The binder covers a surface of the ribonuclease P protein component from a Flavobacteriales bacterium where several strands lie beside helices. This surface mixes hydrophobic and polar side chains with many lysines and arginines.

Target sequence: MATFRKHEHLCRRLLIQEVFTTGRAVHDHPFKLVGKKLALPTVAPAQVAFSVPKRGMKRAVDRNRIKRLMREAYRQNKPNLYERLGTEGLQYAWLLIYQGKAGITYSEVEQKISRSLDRWMKEHG

Starting minibinder, 67 residues: MTFAEFEQEVRQAAEYMEESDPANAGLLKSLADRVGQSGLSEAEKDDLRRQTAEVFFDFFDVDPLNQ

Predicted complex (target, then binder):
Amino acid sequence: MATFRKHEHLCRRLLIQEVFTTGRAVHDHPFKLVGKKLALPTVAPAQVAFSVPKRGMKRAVDRNRIKRLMREAYRQNKPNLYERLGTEGLQYAWLLIYQGKAGITYSEVEQKISRSLDRWMKEHG
Amino acid sequence: MTFAEFEQEVRQAAEYMEESDPANAGLLKSLADRVGQSGLSEAEKDDLRRQTAEVFFDFFDVDPLNQ
């Protein structure tokens, strides 16, 4: 069953900044996925954070809707993703950034997130 | 992370923001210049860390996740 638990959430500010500044990126407008292999403070094989920058979406209700869509799409993709993660002792951290408009559908979010994770694993995984 | 490494982190963040938020990118560049100055007290360093974090996390609006 697909889940998304607290220990899978990338919530430490220093780690989020490190992923953003030194990670490897995949671009699939309106999404940018930045990720890095590193040691995490938990046993989870991966952690992810979701971002909808205020610059492109002023209303919090709209930003929160998009974050919920991204979270759900990640949760649904997670079983397939977890089968592909490396076993070599390092873990994965991702920052998923949405830079588009408020009207995106769940179908589009799911498709783009699935493709972005697939590409990131093929190119940097 | 050393304070010199912090300067590089701030400049990389500014570079990332440049196309989507040139105003905040400019602010981060100005903060990076201040981070690179010599003779900063520990209080000044802490204040620069705080100012930089405010710009960074204001831009990104990261979901802290409520389960």
């Amino acid at each position: 069953m697909a889940t998304f638990r607290k220990h899978e959430h990338l919530c430490r500010r220093l780690l989020i900044q490190e992923v953003f500044t030194t990670g490897r990126a995949v671009h699939d407008h309106p999404f940018k996925l930045v990720g890095k292999k590193l040691a995490l403070p938990t046993v989870a094989p991966a952690q992810v954070a979701f971002s909808v920058p205020k610059r492109g979406m002023k209303r919090a209700v709209d930003r929160n809707r998009i974050k919920r869509l991204m979270r759900e799409a990640y949760r649904q993709n997670k079983p397939n993703l977890y089968e592909r993660l490396g076993t070599e002792g390092l873990q994965y951290a991702w920052l998923l950034i949405y830079q588009g408009k408020a009207g995106i559908t769940y179908s589009e979010v799911e498709q783009k997130i699935s493709r972005s994770l697939d590409r990131w694993m093929k190119e940097h995984g | 992370m050393t304070f010199a490494e912090f300067e590089q982190e701030v400049r990389q963040a500014a570079e990332y923001m440049e196309e989507s938020d040139p105003a905040n990118a400019g602010l981060l560049k100005s903060l990076a210049d201040r981070v690179g100055q010599s003779g900063l007290s520990e209080a000044e360093k802490d204040d620069l860390r705080r100012q930089t974090a405010e710009v960074f996390f204001d831009f990104f609006d990261v979901d802290p996740l409520n389960q």

Nothing here is measured in a laboratory: the structures are modelled, and each effect is judged from the computed interface. Each round mutates the working design, the best binder so far. Initially this is the starting sequence, which cannot be placed on the target with confidence.

## Round 1: Asp21Asn and Ala32Leu

Asp21Asn, in a binder loop, and Ala32Leu, in helix 2, together lower predicted affinity. One removes a charge and the other adds hydrophobic bulk, but neither design has a reliable pose from which to explain the loss.

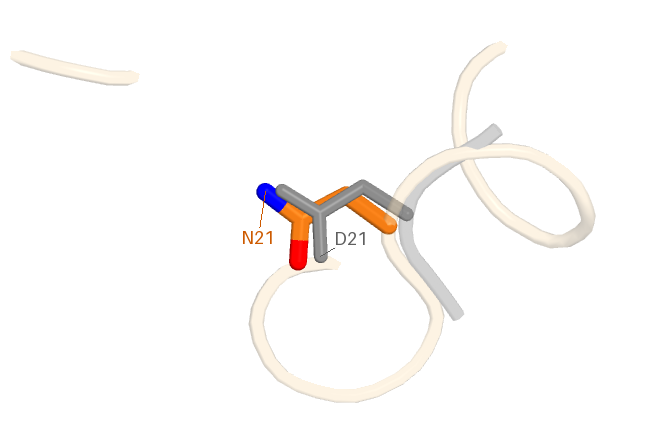
Asp21Asn is shown with the old binder laid onto the new pose, the old side chain gray and the new orange; target residues, elsewhere blue, are too distant to draw. Throughout, dashed lines are the polar contacts of just the one model drawn; the description keeps to bonds found in a majority of the models.

## Round 2: Phe60Trp

Phe60Trp, in the binder's strand, is expected to hurt binding. The aromatic side chain grows larger, but placement remains uncertain, so no particular contact can be blamed. Phenylalanine stays.

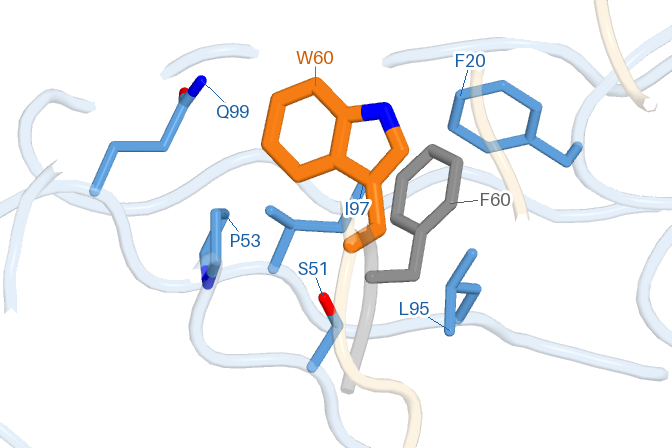
Phe60Trp is shown among target residues including Phe20, Ser51, Pro53 and Ile97.

## Round 3: Phe57Gln

With Phe57Gln in helix 3, the binder is predicted to bind more weakly. Trading an aromatic ring for a polar amide may remove useful hydrophobic surface, although there is no dependable pose to confirm this.

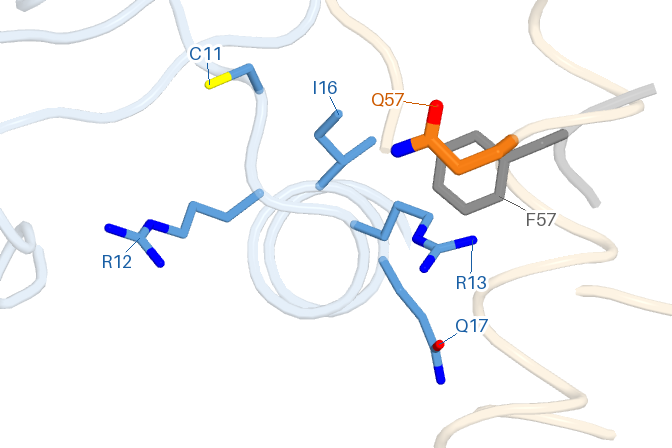
Phe57Gln appears beside target Cys11, Arg12, Arg13, Ile16 and Gln17.

## Round 4: Phe57Asp

Phe57Asp puts an acid at the same position, and predicted affinity again falls. The binding mode is still unresolved, but both replacements are consistent with a preference for a nonpolar side chain. The starting sequence remains the working design.

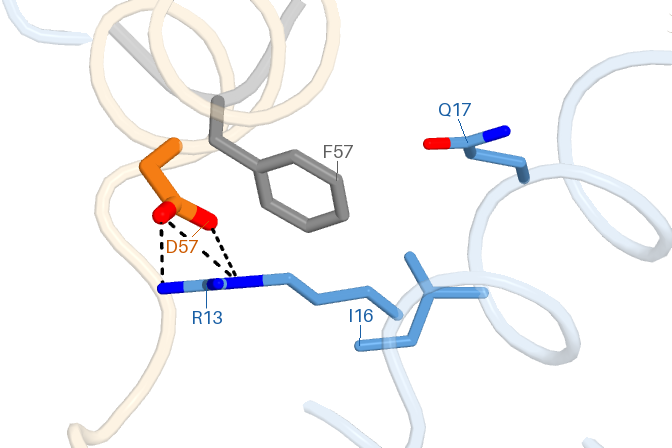
Phe57Asp appears beside target Arg13, Ile16 and Gln17.

## Round 5: Asp58Glu and Phe60His

With Asp58Glu in helix 3 and Phe60His in the strand, the binder is predicted to bind far more tightly. A well-defined pose now emerges. Binder Glu58 forms a backbone hydrogen bond with target Lys54. Binder His60 hydrogen-bonds to target Ser51 and the Val52 backbone, and rests against Val52 and Pro53.

Histidine keeps a flat ring while adding polar nitrogens, which may suit this stretch of target strand better than phenylalanine or the bulkier tryptophan. This round cannot separate the mutations, and both enter the working design.

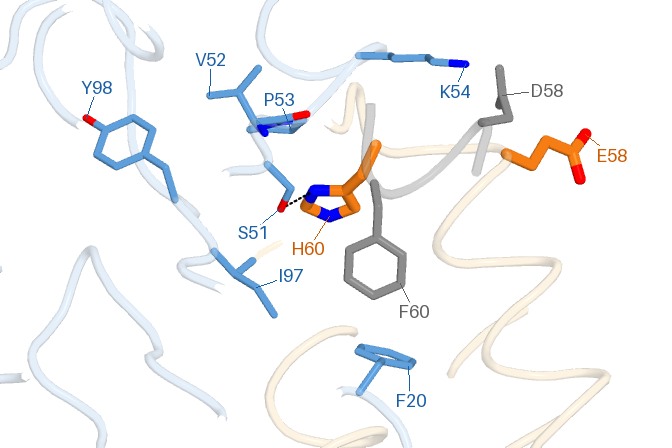
Phe60His and Asp58Glu are shown with target residues including Ser51, Val52, Pro53 and Lys54.

## Round 6: Ala32Leu and His60Phe

Combining Ala32Leu with the reversion His60Phe makes predicted affinity fall sharply. Binder Ala32 has no consistent target contact to lose, whereas phenylalanine cannot make the side-chain hydrogen bonds of His60. The pose becomes uncertain, and the reversion is the likelier cause, though it is not tested alone.

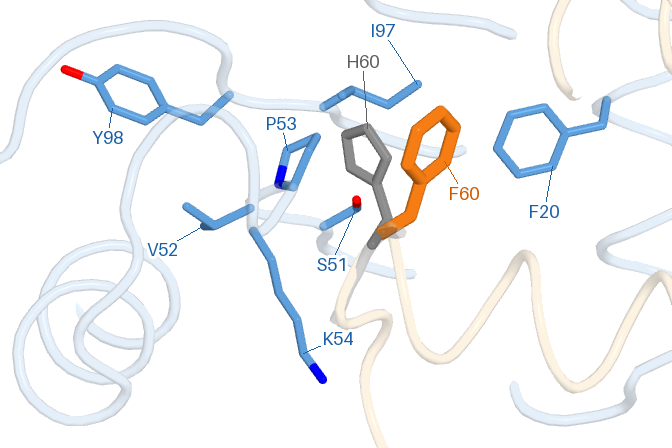
His60Phe is shown with target residues including Phe20, Ser51, Val52 and Pro53.

## Round 7: Asp21Asn and Glu58Asp

Asp21Asn and Glu58Asp leave predicted affinity about the same. Binder residue 21 loses its salt bridge to target Arg55 and now only grazes it. Binder residue 58 exchanges its backbone hydrogen bond with target Lys54 for one with Arg55, and adds a salt bridge there. One acid may be standing in for the other. Neither mutation is kept.

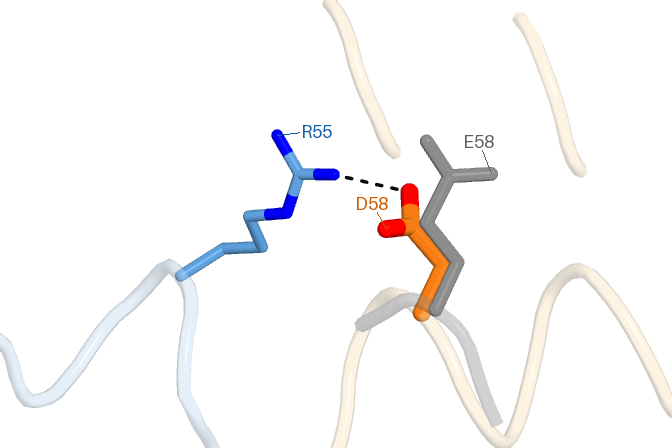
Glu58Asp is drawn with target Arg55.

## Round 8: Glu54Gln and Glu58Asp

The helix 3 mutations Glu54Gln and Glu58Asp are expected to make little difference to binding. Binder residue 54, previously without a stable partner, gains a hydrogen bond to target Arg13. Binder Asp58 retains the backbone bond to target Lys54, suggesting that side-chain length matters little there. The working design is unchanged.

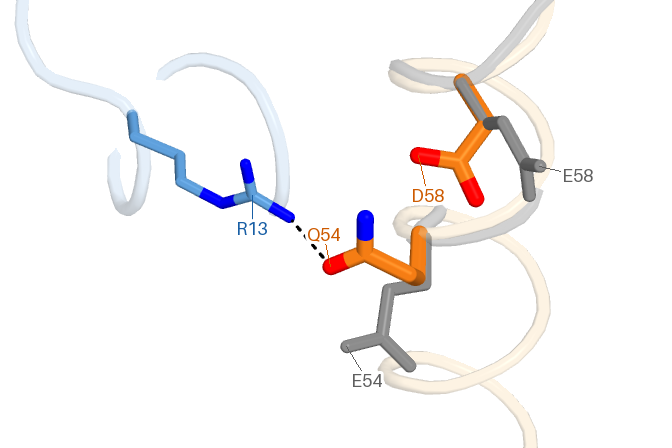
Glu58Asp and Glu54Gln are drawn with target Arg13.

## Round 9: Glu9Lys

Glu9Lys, in helix 1, is expected to hurt binding severely. Binder Glu9 hydrogen-bonds to target His27 and forms a salt bridge with target Lys32. Lysine probably turns that attraction into repulsion, and the variant has no trustworthy placement.

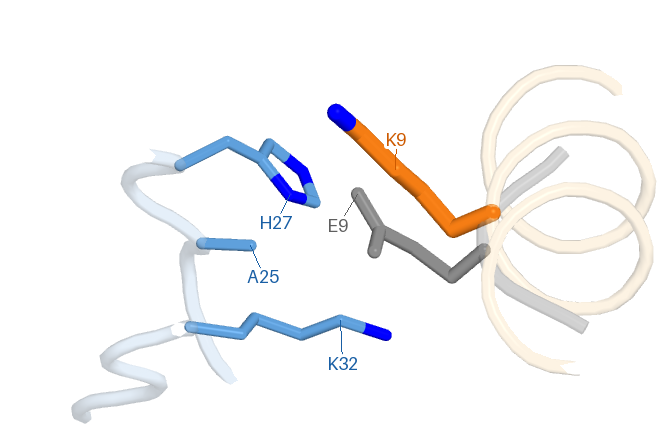
Glu9Lys is laid onto the earlier design's pose, beside target Ala25, His27 and Lys32.

## Round 10: Pro22Glu

With Pro22Glu at the start of helix 2, predicted affinity rises. Neither side chain contacts the target consistently, so direct contacts do not explain the gain. Added negative charge near a basic surface, or a less constrained backbone, might contribute. Glu22 joins Glu58 and His60 in the working design.

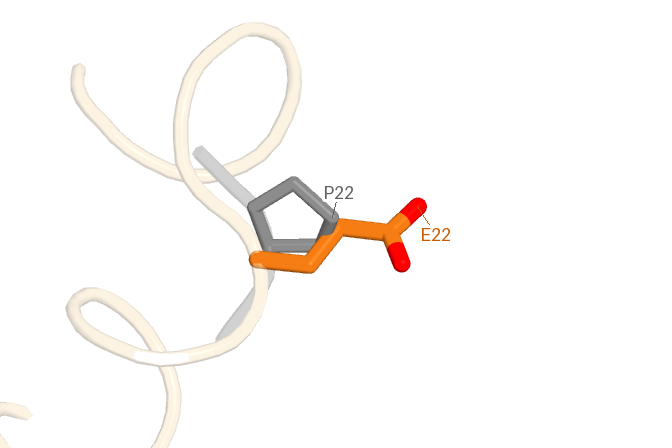
Pro22Glu is shown with no target residue near enough to draw.

## Round 11: Asp21Asn and His60Phe

A binder carrying Asp21Asn and His60Phe is predicted to bind far more weakly. In the working design, Asp21 forms a salt bridge with target Arg55, and His60 lies against target Ser51, Val52 and Pro53, now without its earlier hydrogen bonds. The variant loses its defined pose. Because Asp21Asn is tolerated in round 7, suspicion again falls on His60Phe, although Asp58 may compensate in that earlier case.

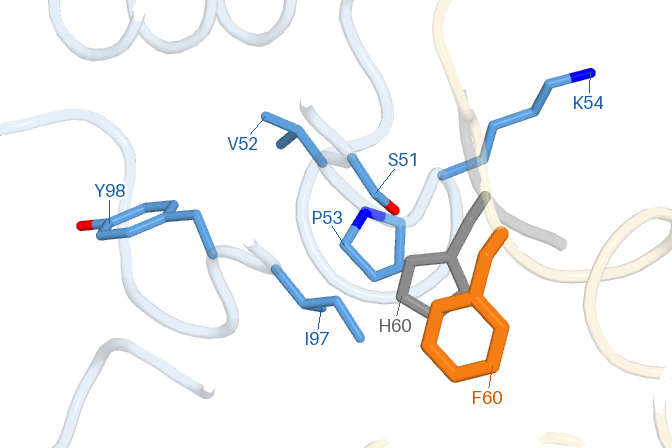
His60Phe appears with target residues including Ser51, Val52, Pro53 and Lys54.

## Round 12: Ala32Leu and Glu58Asp

Ala32Leu with Glu58Asp produces no clear change in predicted affinity. Binder Leu32 reaches target Gln17, where alanine makes no lasting contact, and Asp58 keeps the backbone bond to target Lys54. The pose shifts: binder Asp21, Glu22 and Asn24 engage target Gln99, Lys32 and Phe20, respectively, while binder Met1 releases target Thr21 and Thr22. These gains and losses may cancel, and the pair is not adopted.

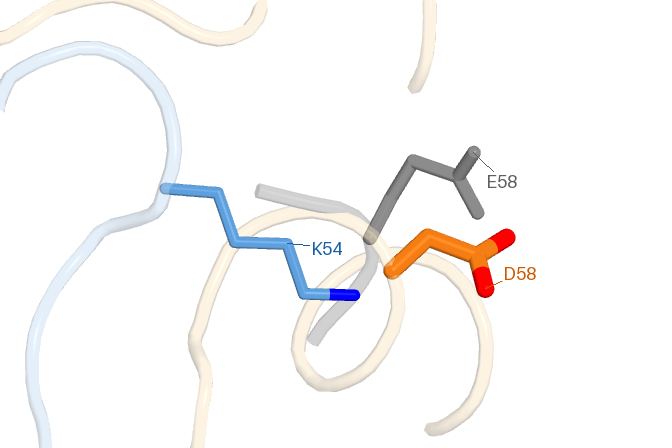
Glu58Asp is drawn with target Lys54.

## Round 13: Gly26Asp

Gly26Asp, in helix 2, causes a large fall in predicted affinity. Neither residue has a steady target partner, yet binder Asp61 and Val62 lose their packing against target Val52 and Ser51, respectively. The effect appears indirect, perhaps because a charged side chain is hard to accommodate at this point in the binder's fold.

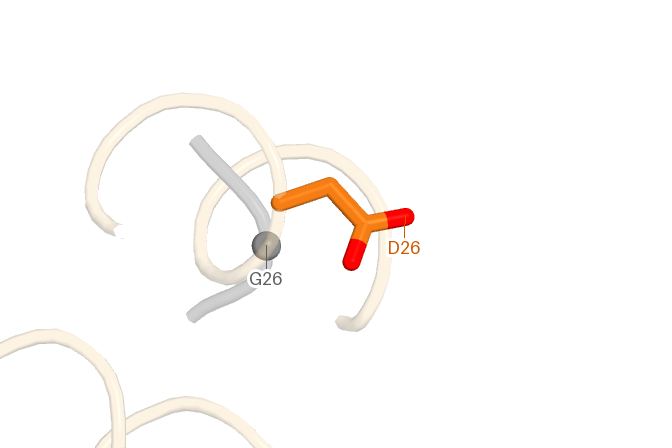
Gly26Asp is shown with no target residue close enough to include.

## Round 14: Asn24Asp

After Asn24Asp in helix 2, predicted affinity holds roughly level. The previously unengaged position gains a salt bridge to target Arg55, but binder Asp21 loses its own. Elsewhere, binder Met17 and Arg49 gain contacts while Val62 leaves target Ser51. As in round 7, giving the arginine a different partner seems to bring no net benefit, and Asn24 stays.

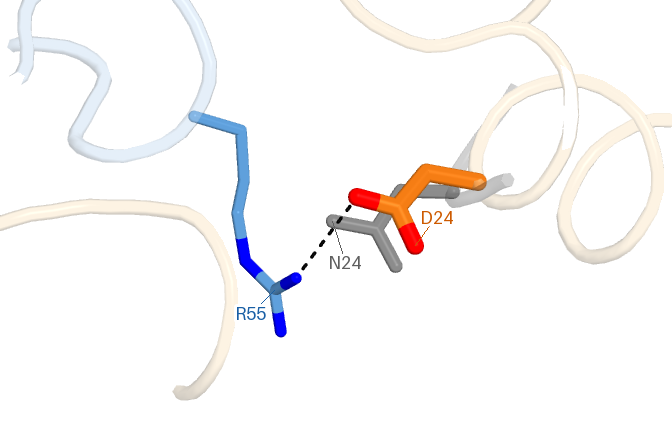
Asn24Asp is drawn with target Arg55.

## Round 15: Glu5Leu and Asp61Asn

Together, Glu5Leu in helix 1 and Asp61Asn in the strand are expected to hurt binding greatly. Binder Glu5 only brushes target Arg24, while Asp61 pairs backbone to backbone with target Val52 and forms salt bridges with target Arg63 and Lys67. Neutral asparagine cannot keep those salt bridges, which could explain why the pose becomes unreliable, but Glu5Leu may also contribute.

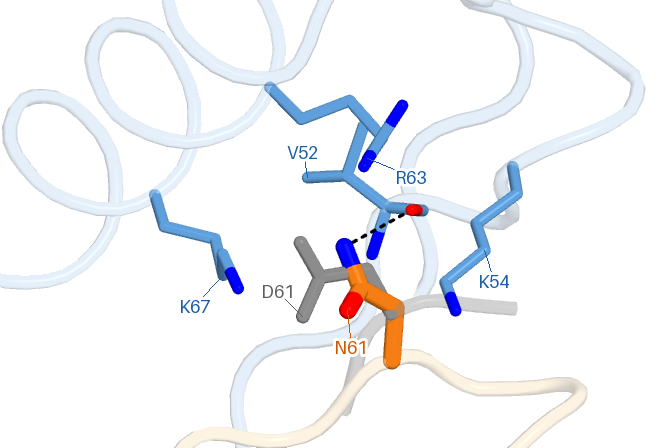
Asp61Asn is shown with target Val52, Lys54, Arg63 and Lys67.

## Round 16: Ala23Gly and Phe56Ala

Ala23Gly in helix 2 and Phe56Ala in helix 3 lower predicted affinity steeply. Binder Phe56 sits against target Phe20, Leu95 and Ile97, a hydrophobic patch that alanine is probably too small to cover. Binder Ala23 has no regular target contact, but glycine could loosen its helix. Either change might account for the variant's uncertain placement.

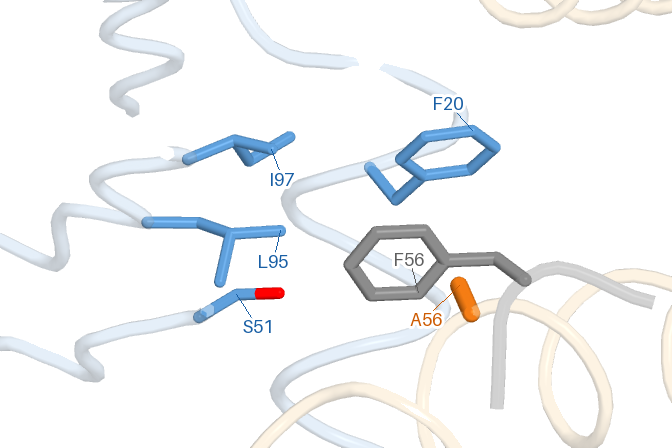
Phe56Ala is shown with target Phe20, Ser51, Leu95 and Ile97.

## Round 17: Met1Ile and Tyr16Arg

With Met1Ile at the N-terminus and Tyr16Arg in helix 1, the design is predicted to bind much more weakly. Binder Met1 lies along target Thr21, Thr22 and Gly23, with backbone hydrogen bonds to Thr22 and Gly23, and Tyr16 rests on target Gln99. No clear pose survives. Branched isoleucine may disturb the backbone pairing, or arginine may be repelled by the basic target, but the effects are not separated.

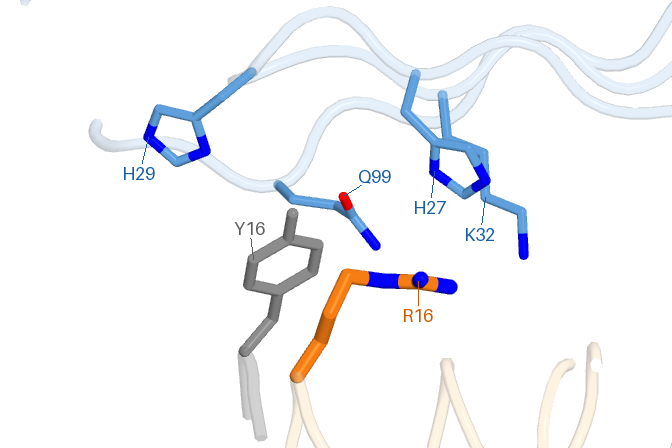
Tyr16Arg appears with target His27, His29, Lys32 and Gln99.

## Round 18: Glu5Tyr

Glu5Tyr, in helix 1, makes predicted affinity fall substantially. The variant cannot be placed reliably, which the marginal contact between binder Glu5 and target Arg24 does little to explain. Lost negative charge is one possibility. This sensitivity also cautions against attributing round 15 to Asp61Asn alone.

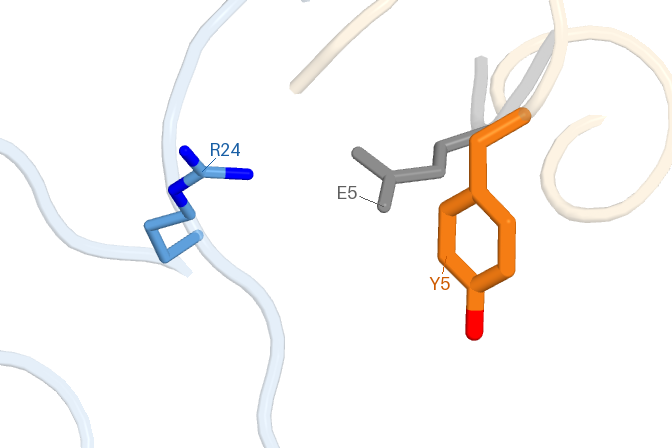
Glu5Tyr is laid onto the earlier design's pose, beside target Arg24.

## Round 19: Phe57Met and Phe59Asp

Phe57Met and Phe59Asp, both in helix 3, give a binder predicted to bind far more weakly. Binder Met57 keeps the packing against target Arg13 and Ile16 and adds Gln17. Binder Asp59 retains the backbone pairing with target Lys54 and gains a salt bridge to Arg55, and further contacts form elsewhere. These gains leave the decline unexplained, although the aromatic rings may support the binder's own structure. Neither mutation is kept.

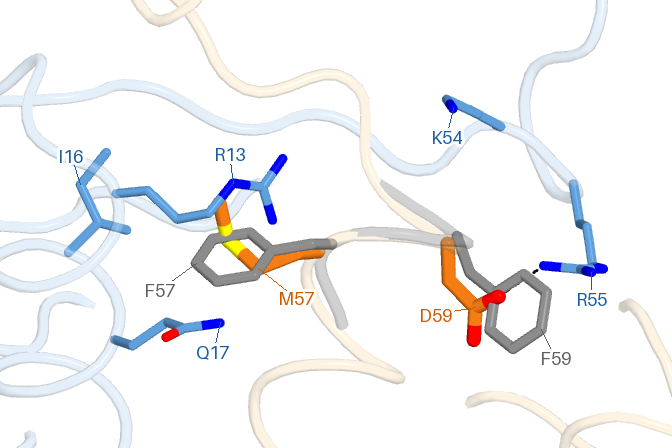
Phe57Met and Phe59Asp are shown with target Arg13, Ile16, Gln17, Lys54 and Arg55.

## The final design and the target's preferences

The best design is the one from round 10, carrying Pro22Glu, Asp58Glu and Phe60His. It has a confidently modelled interface and is predicted to bind far more tightly than the start.

Final sequence: MTFAEFEQEVRQAAEYMEESDEANAGLLKSLADRVGQSGLSEAEKDDLRRQTAEVFFEFHDVDPLNQ

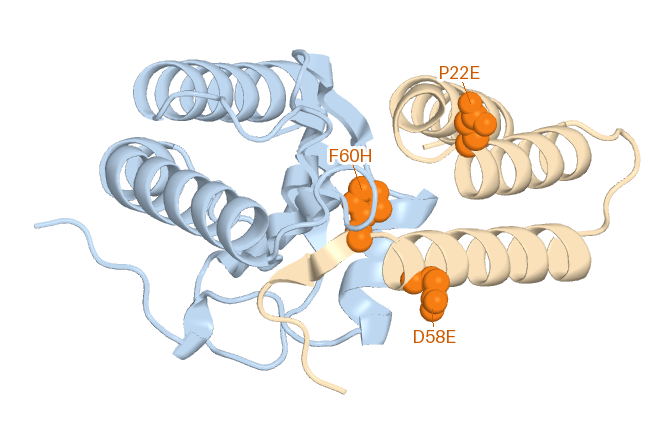
The whole final complex shows the target in pale blue and the binder in pale orange, with side chains that differ from the start as orange spheres.

The predictions favor a binder that pairs with the target's backbone, here through binder Phe59, Asp61 and Asp63 opposite target Lys54, Val52 and Phe50. Within this segment, histidine appears to suit position 60 better than phenylalanine or tryptophan, although the evidence for histidine comes from paired mutations. Position 58 seems to accept either acid.

They also favor large hydrophobic side chains on helix 3, with Phe56 against target Phe20, Leu95 and Ile97, and Phe57 against target Arg13 and Ile16. Around these, binder acids meet the target's positive charges: Glu9 with Lys32, Asp61 with Arg63 and Lys67, and Asp63 with Arg71. Target Arg55 accepts an acid from several positions. Binder Glu5, Glu22 and Gly26 are preferred despite little direct contact, and Met1 and Tyr16 are best retained, on evidence from their joint replacement.

The predictions argue against reversing the charge at binder position 9, stripping aromatic rings from helix 3, or assuming that an extra salt bridge will improve a design.